Q: What chemical problem does this site on a DUF1367 family protein from Caudoviricetes pose?

A: Greasy leucine and isoleucine side chains lie among acidic and polar groups, on helices and their adjoining loops. A binder has to cover the former without stranding the latter. All structures and outcomes here are computed, with none measured by experiment.

Q: The target sequence is: MKILVVKTLNGLKPAYDSDKEIFNKMPLNETFEIEYIKKRNVKFHRKFFSLLKLAYENQSDYRVLEDMRRDLLIVSGNYDEQVCKITGEVYKKAHSINFSNMDDLQFNEVYTSVKNVICKWLGIDNETLDEEINQYF

The starting minibinder, 63 residues long, is: QSKRAPTPEERQRYIAIFERLLRQARARGDREAVRALERVIRVAREGFSFGFLARYMHRKYSQ

Predicted structure:
């Protein structure tokens, strides 16, 4: 279970209300082992998820968002070729997207390539889709 | 608005609008409009939410 936190002068505090709910369920006066990961580029993650959510909510082919995400990444060219060790067949494996290690150019390439597939798939022009997404940023 | 699922009544109103627009598109031979309207009707019947797509297609094809 993972939460976002902010280190303050008074200790670690949950970053958002959903993190506070989880934090408040933790037992008092107990020792925990924690691992911290610097969550860089939260804005990239939020923007990409907003794009996926819009597509998911406006389609009827997928009932699991992760299946749609995988297919969009593969169709947009964001995949590696791998060999199945059991059959010897070459197959495409969608990239595991790590926003923390991306610069703006790398993110824009992934975002735009997936957006273009969504536009062709759903029959929406790019400008209108951009306007819908950008109103949240 | 596009974040919530439409009510059953809202879905039926959109479906009726798009079925009328689809008949008009078929009558004029607009194959691209026919494909788009058939898609949005399917999404309206089977999708979770379609608020953005509904507004988009209604604006685009309502003339």
């Amino acid at each position: 279970m993972k939460i976002l936190v902010v280190k303050t002068l008074n200790g670690l505090k949950p970053a958002y209300d959903s993190d506070k709910e989880i934090f408040n369920k933790m037992p008092l006066n107990e020792t925990f082992e924690i691992e911290y990961i610097k969550k860089r580029n939260v804005k990239f993650h939020r923007k990409f998820f907003s794009l996926l959510k819009l597509a998911y909510e406006n389609q009827s082919d997928y009932r699991v968002l992760e299946d749609m995400r995988r297919d969009l990444l593969i169709v947009s060219g964001n995949y590696d070729e791998q060999v199945c060790k059991i059959t010897g067949e070459v197959y495409k494996k969608a990239h595991s997207i790590n926003f923390s290690n991306m610069d703006d150019l790398q993110f824009n390439e992934v975002y735009t390539s997936v957006k273009n597939v969504i536009c062709k798939w759903l029959g929406i022009d790019n400008e209108t889709l951009d306007e819908e997404i950008n109103q949240y940023f | 608005q596009s974040k919530r699922a439409p009510t059953p009544e809202e879905r039926q109103r959109y479906i009726a609008i798009f079925e009328r627009l689809l008949r008009q598109a078929r009558a004029r031979g607009d194959r691209e409009a026919v494909r788009a309207l058939e898609r949005v009707i399917r999404v309206a019947r089977e999708g979770f939410s379609f608020g953005f797509l509904a507004r988009y297609m209604h604006r685009k094809y309502s003339q």

With the mutation Tyr56Asn, is the binder predicted to bind more weakly than this, or more strongly?

A: More weakly, most likely. In helix 3, Tyr56 lies against target Ile124, Asp125 and Thr128 and hydrogen-bonds to Asp125. Asparagine probably lacks the reach and surface for both jobs, and the variant has no reliable placement.

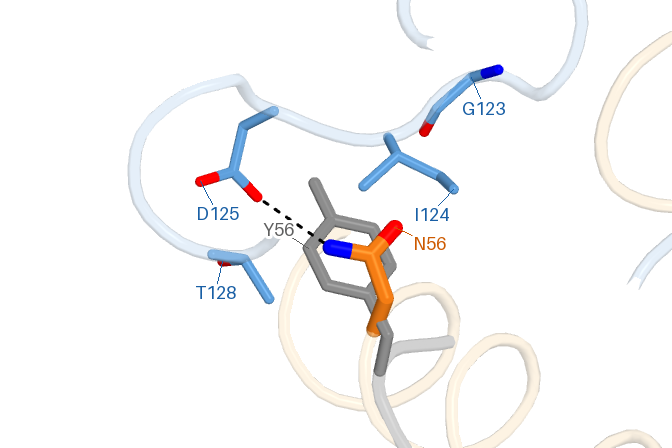
Tyr56Asn beside target Ile124, Asp125 and Thr128, with the old side chain gray, the new one orange and the target blue. In every panel, a dashed line is a polar contact in that particular model; the text follows the consensus of the predictions, so the two can differ.

Q: What happens to predicted binding with Ala36Asn?

A: It is expected to improve greatly, making this the current lead. In helix 2, alanine has no steady contact, while asparagine grazes target Gly123. Binder Met57 now meets Gly123 too, and binder Ser49 trades its backbone hydrogen bond with target Glu57 for side-by-side contact, though binder Phe48 loosens from target Arg63. These shifts hardly explain so large a gain.

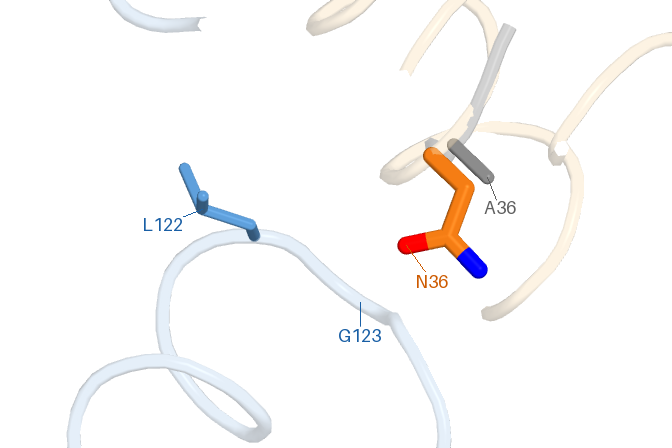
Ala36Asn near target Leu122 and Gly123.

Q: True or false: with Val43Ala, Ser49Asn and Tyr56Met, the binder falls short of the current lead.

A: True; predicted binding is far weaker, with no dependable pose. Val43 in helix 2 normally rests on target Asn58 and Gln59, and the loop residue Ser49 on target Glu57. Alanine offers less surface and methionine lacks tyrosine's hydroxyl, but the blame cannot be divided.

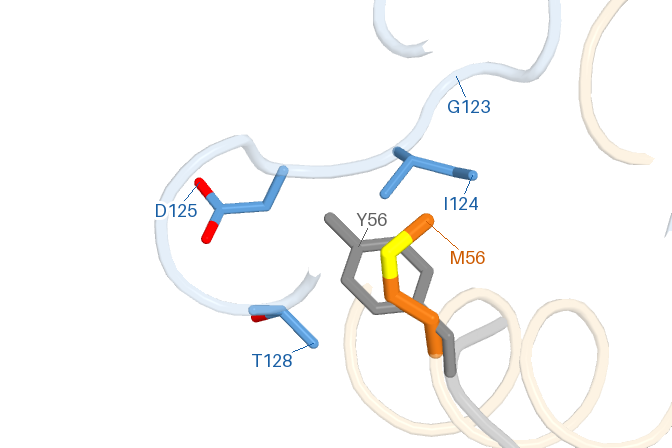
Tyr56Met near target Ile124, Asp125 and Thr128.

Q: Is a variant with Phe50Tyr, Phe52Trp, Leu53Phe and Tyr56Asp expected to bind more weakly or more strongly?

A: Far more weakly, most likely, and the pose is uncertain. In the current lead, the backbones of Phe50 and Leu53 bond to target Glu57 and Asn58 respectively, and Phe52 covers target Leu54 and Ile124. Bigger side chains may crowd this patch, while the new aspartate may repel target Asp125.

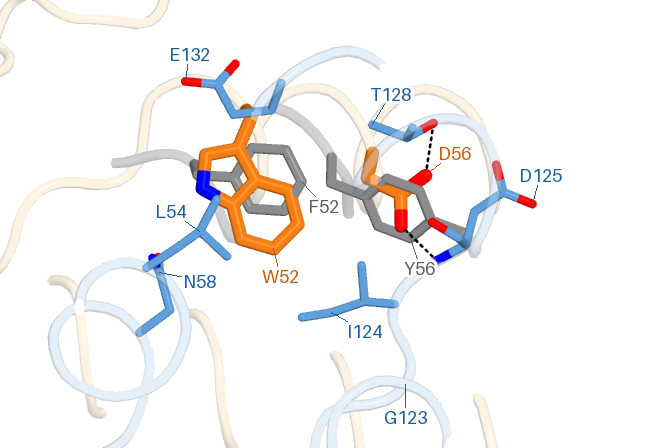
Phe52Trp and Tyr56Asp near target Leu54, Ile124 and Asp125.

Q: What happens with Lys3Arg, Val34Ile and Glu46Asp?

A: Predicted binding is roughly unchanged, so the current lead stays. In the N-terminal loop, residue 3 exchanges a hydrogen bond to target Gln135 for one to Tyr136 and a salt bridge with Glu132. In helix 2, residue 34 has no steady contact either way, and residue 46 only skims the target near Ser60.

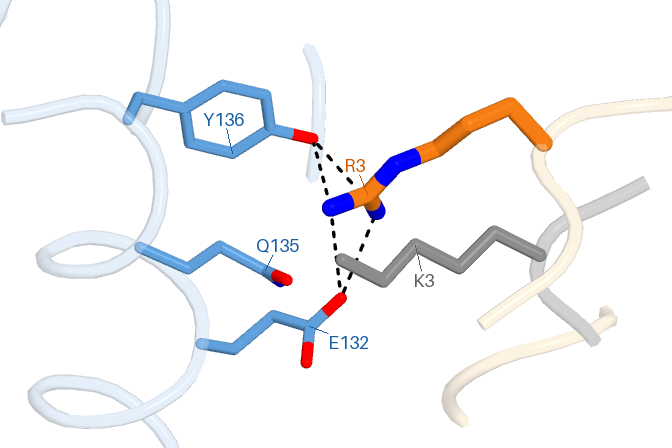
Lys3Arg near target Glu132, Gln135 and Tyr136, with the old binder overlaid on the new pose.

Q: True or false: Lys3Met, Asn36Gln, Leu53Phe and Tyr56Val together weaken modelled binding.

A: True, and greatly, by prediction; no convincing complex forms. Methionine cannot keep lysine's bond to target Gln135, glutamine lengthens the side chain near target Gly123, and phenylalanine adds bulk at target Asn58. Losing Tyr56 is a plausible cause, since that hurts even alone.

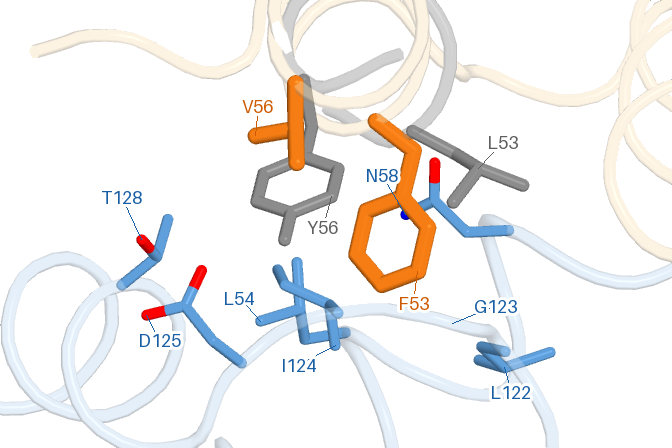
Tyr56Val and Leu53Phe near target Asn58, Ile124 and Asp125.

Q: Would Phe48Ser, Arg59Val and Lys60Glu make predicted binding weaker or stronger?

A: Far weaker, most likely, without a settled pose. The original residues only brush target Arg63, Thr128 and Gly123, respectively. Losing a loop ring could matter, as could making helix 3 more negative near an acidic surface.

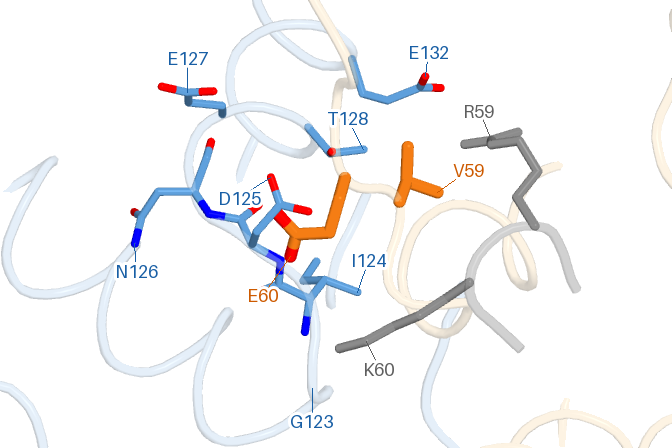
Lys60Glu and Arg59Val near target Gly123, Asp125 and Thr128, with the variant overlaid on the earlier pose.

Q: What happens with Lys3Phe, Gln24Glu and Phe50Gly?

A: Little, by prediction, and they are not kept. Residue 3 moves from target Gln135 to the nonpolar Leu54, while residue 24 in helix 1 stays out of contact. Gly50 retains the hydrogen bond to target Glu57, which joins two backbones and needs no side chain.

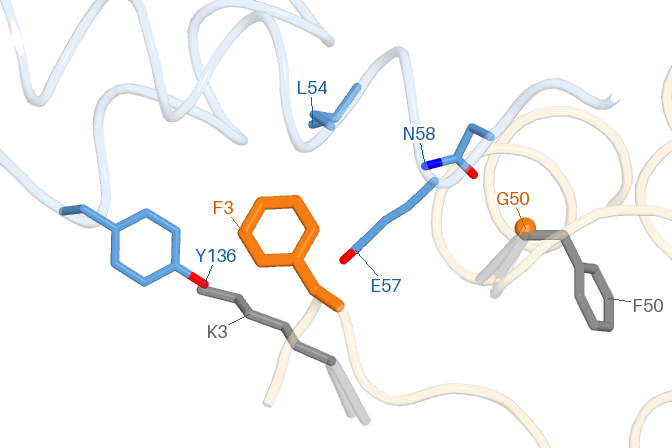
Lys3Phe and Phe50Gly near target Leu54 and Glu57, with the old binder overlaid on the new pose.

Q: True or false: with Phe48Asn, Phe52Glu and Leu53Met, the design is predicted to bind less well than the current lead.

A: True; far less well in the model, with no trustworthy placement. The mutations remove the ring near target Arg63, alter the contact with target Asn58, and put an acid where Phe52 covers target Leu54 and Ile124, beside Glu132. That charge looks costly, though this trial does not isolate it.

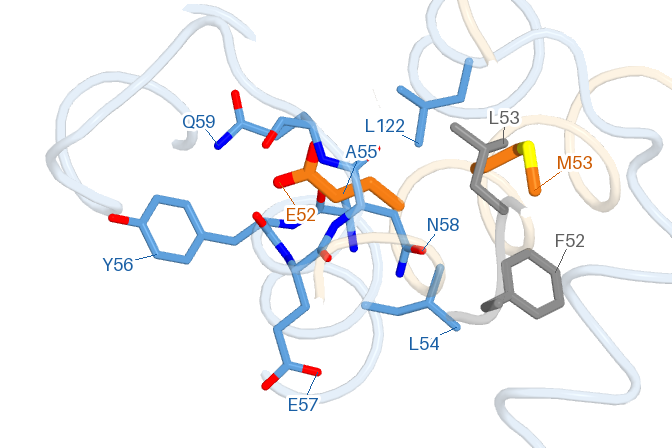
Phe52Glu and Leu53Met near target Leu54 and Asn58, with the variant overlaid on the earlier pose.

Q: Is a variant with Phe48Lys, Gly51Lys, Leu53Phe and Met57Gln predicted to bind more weakly or more strongly?

A: Far more weakly, most likely; the placement is unresolved. Lys48 brings positive charge toward target Arg63, residues 51 and 53 grow beside target Asn58, and a polar amide replaces the methionine on target Gly123. Any of these could contribute.

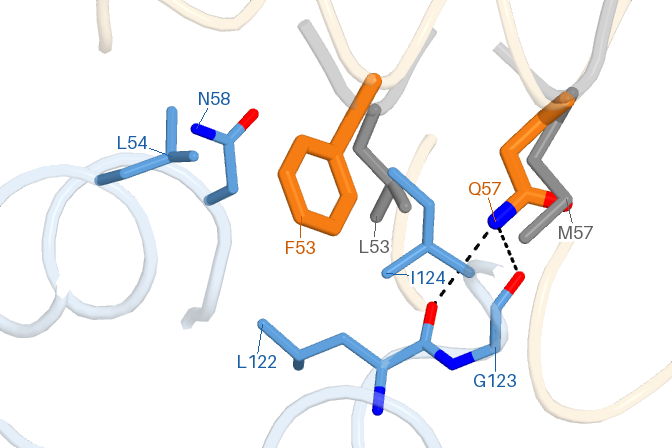
Leu53Phe and Met57Gln near target Asn58, Gly123 and Ile124.

Q: What happens with Val34Ile, Glu46Asp and Ser49Pro?

A: Predicted binding improves greatly, and this becomes the current lead. Ile34 still makes no steady contact, but Asp46 now hydrogen-bonds to target Ser60. Pro49 stays against target Glu57, and binder Phe48 settles onto target Gln59, Ser60 and Arg63. Proline may stiffen the loop helpfully, since the other two mutations brought no gain alongside Lys3Arg, but it is never tried alone.

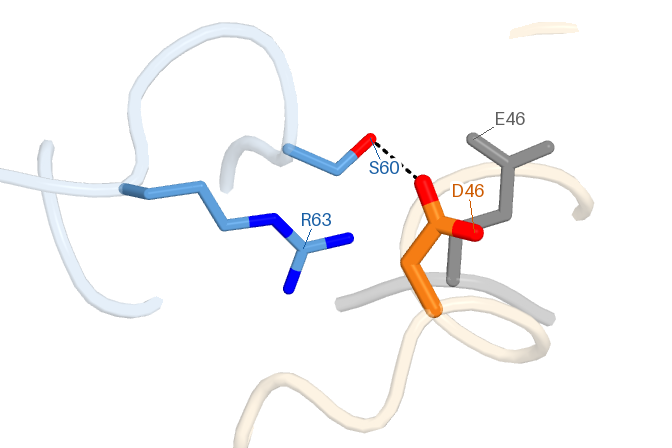
Glu46Asp near target Ser60 and Arg63.

Q: True or false: adding Lys3Arg, Arg31Ala and His58Tyr weakens computed binding.

A: True, with a large predicted loss. Residue 3 gives up its faint contacts around target Glu132, and residues 31 and 58 have no steady ones before or after. Binder Phe48 leaves target Arg63 and binder Pro49 leaves target Glu57, suggesting an indirect disturbance of the loop.

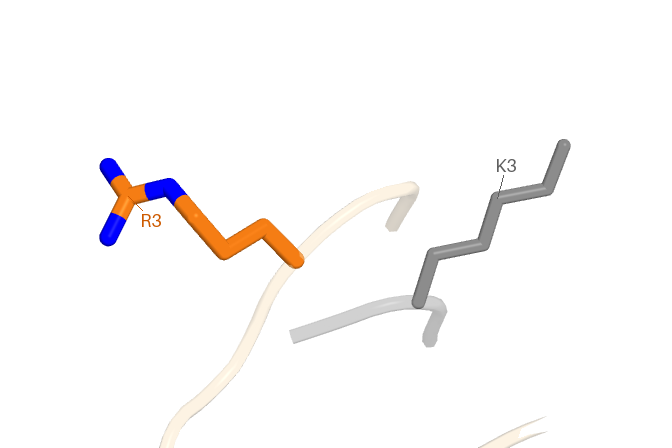
Lys3Arg, with the old binder overlaid on the new pose and no target residue close enough to draw.

Q: Would Lys3Arg alone make predicted binding weaker or stronger?

A: Probably neither, so the current lead stands. Arginine leans on target Tyr136 but approaches the like-charged target Lys53, and the effects may cancel. The previous loss therefore seems to involve Arg31Ala or His58Tyr.

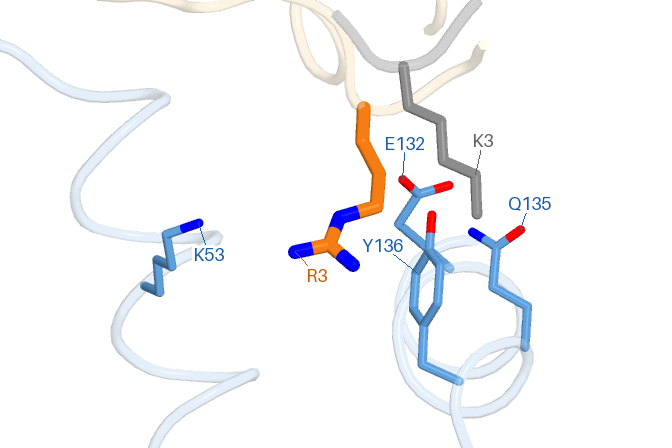
Lys3Arg near target Lys53, Glu132 and Tyr136.

Q: What happens with Lys3Arg, Ala5Pro, Pro6Leu and Gly51Ala?

A: Binding is predicted to improve, and the current lead takes all four. Arg3 now lies on target Leu54 and salt-bridges to target Glu132, which gains a hydrogen bond from binder Ser2 but loses its bridge to binder Arg55. Residues 5 and 6 make no steady contact, yet may redirect the terminal loop. Ala51, like glycine, just grazes target Asn58 and may steady helix 3. No single mutation can claim the gain.

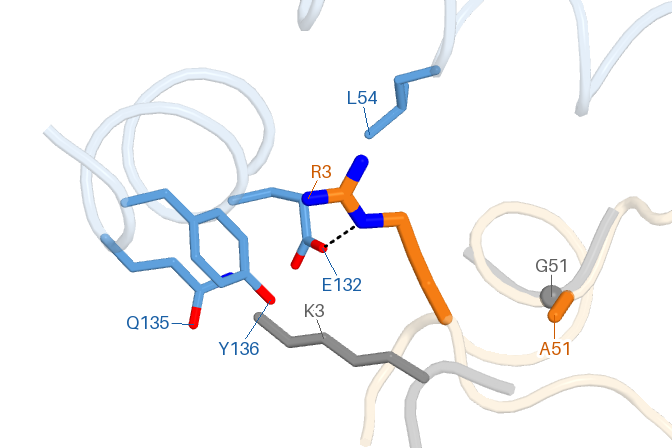
Lys3Arg and Gly51Ala, with target Leu54, Glu132 and Tyr136.

Q: True or false: with Asn36Tyr, Arg39Thr, Phe48Leu and Phe52Tyr, the design is expected to bind less well than the current lead.

A: True; the predicted drop is large and the pose doubtful. Arg39 in helix 2 hydrogen-bonds to the backbone of target Trp121 and Leu122, probably beyond threonine's reach. The other mutations add bulk near target Gly123, remove the ring on target Arg63, and bring a hydroxyl to the patch around target Leu54.

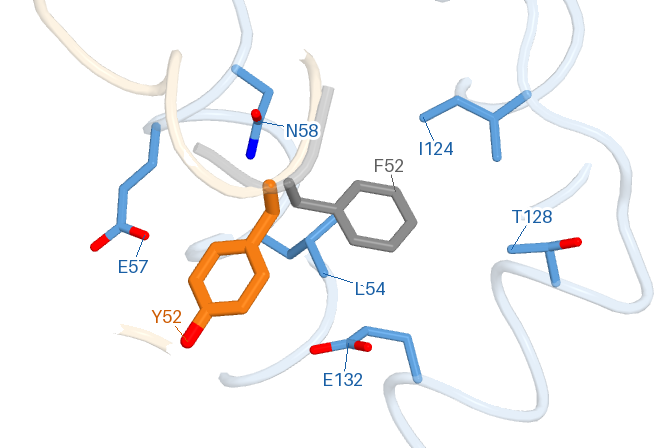
Phe52Tyr near target Leu54, Ile124 and Glu132, with the variant overlaid on the earlier pose.

Q: Is the Val43Asn variant predicted to bind more weakly or more strongly?

A: Far more weakly, most likely. Valine nestles against target Asn58 and Gln59, whereas asparagine keeps the Gln59 contact and adds hydrogen bonds to Asn58 and Ser60. Those bonds may not repay the cost of stripping water from an amide and losing valine's branched, nonpolar shape.

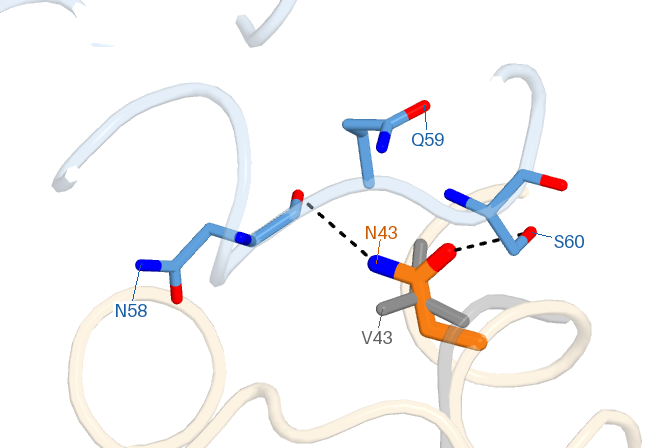
Val43Asn near target Asn58, Gln59 and Ser60.

Q: What happens with Phe48Pro?

A: Predicted binding gets much weaker. Phenylalanine spans target Gln59, Ser60 and Arg63, while proline meets only target Glu57, and binder Asp46 loses target Ser60. The broad ring seems to seat this loop.

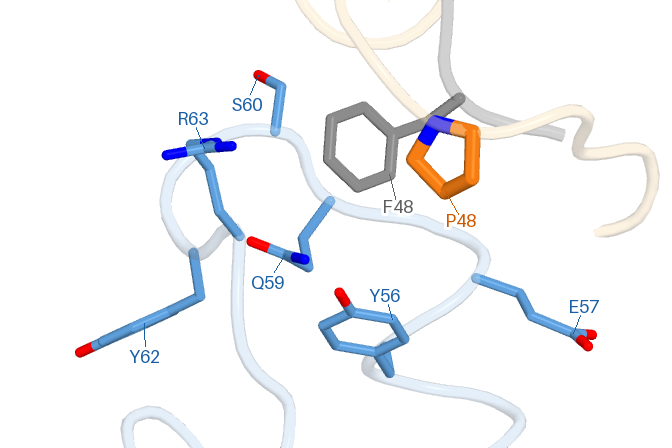
Phe48Pro near target Glu57, Gln59, Ser60 and Arg63.

Q: Which design comes out best overall?

A: The one combining Ala36Asn, then Val34Ile, Glu46Asp and Ser49Pro, then Lys3Arg, Ala5Pro, Pro6Leu and Gly51Ala. Its modelled interface is confident, and its predicted binding is far stronger than the starting design's.

Its sequence is: QSRRPLTPEERQRYIAIFERLLRQARARGDREAIRNLERVIRVARDGFPFAFLARYMHRKYSQ

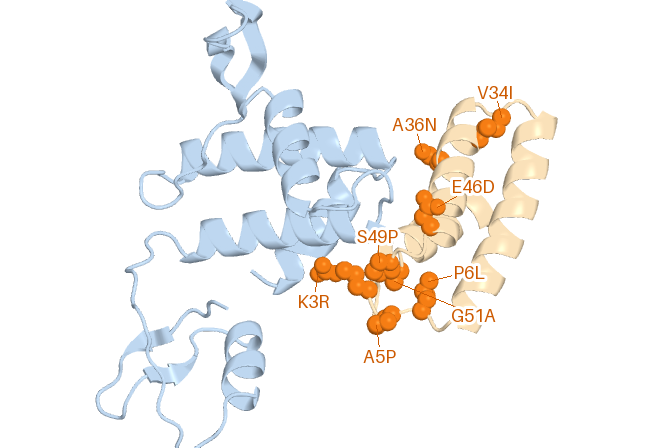
The final complex, with the target pale blue, the binder pale orange and side chains that differ from the start as orange spheres.

Q: What does this target want from a binder?

A: The predictions favor a hydrogen-bonding aromatic, Tyr56, at target Ile124 and Asp125, a broad Phe48 ring over target Gln59, Ser60 and Arg63, and a compact, nonpolar Val43 against target Asn58. They also favor Asn36 near target Gly123.

With evidence only from combined mutations, they favor nonpolar Phe52 and Leu53 over target Leu54, Asn58 and Ile124, a long Arg39 reaching the target backbone, Asp46 at target Ser60, Pro49 in the loop, and Arg3 directed at target Glu132. Binder position 50 contributes mainly its backbone.

They disfavor removing the rings at binder positions 48 and 56, exchanging Val43 for an amide even when it adds hydrogen bonds, and, less certainly, putting acids or extra bulk on the target-facing side of helix 3.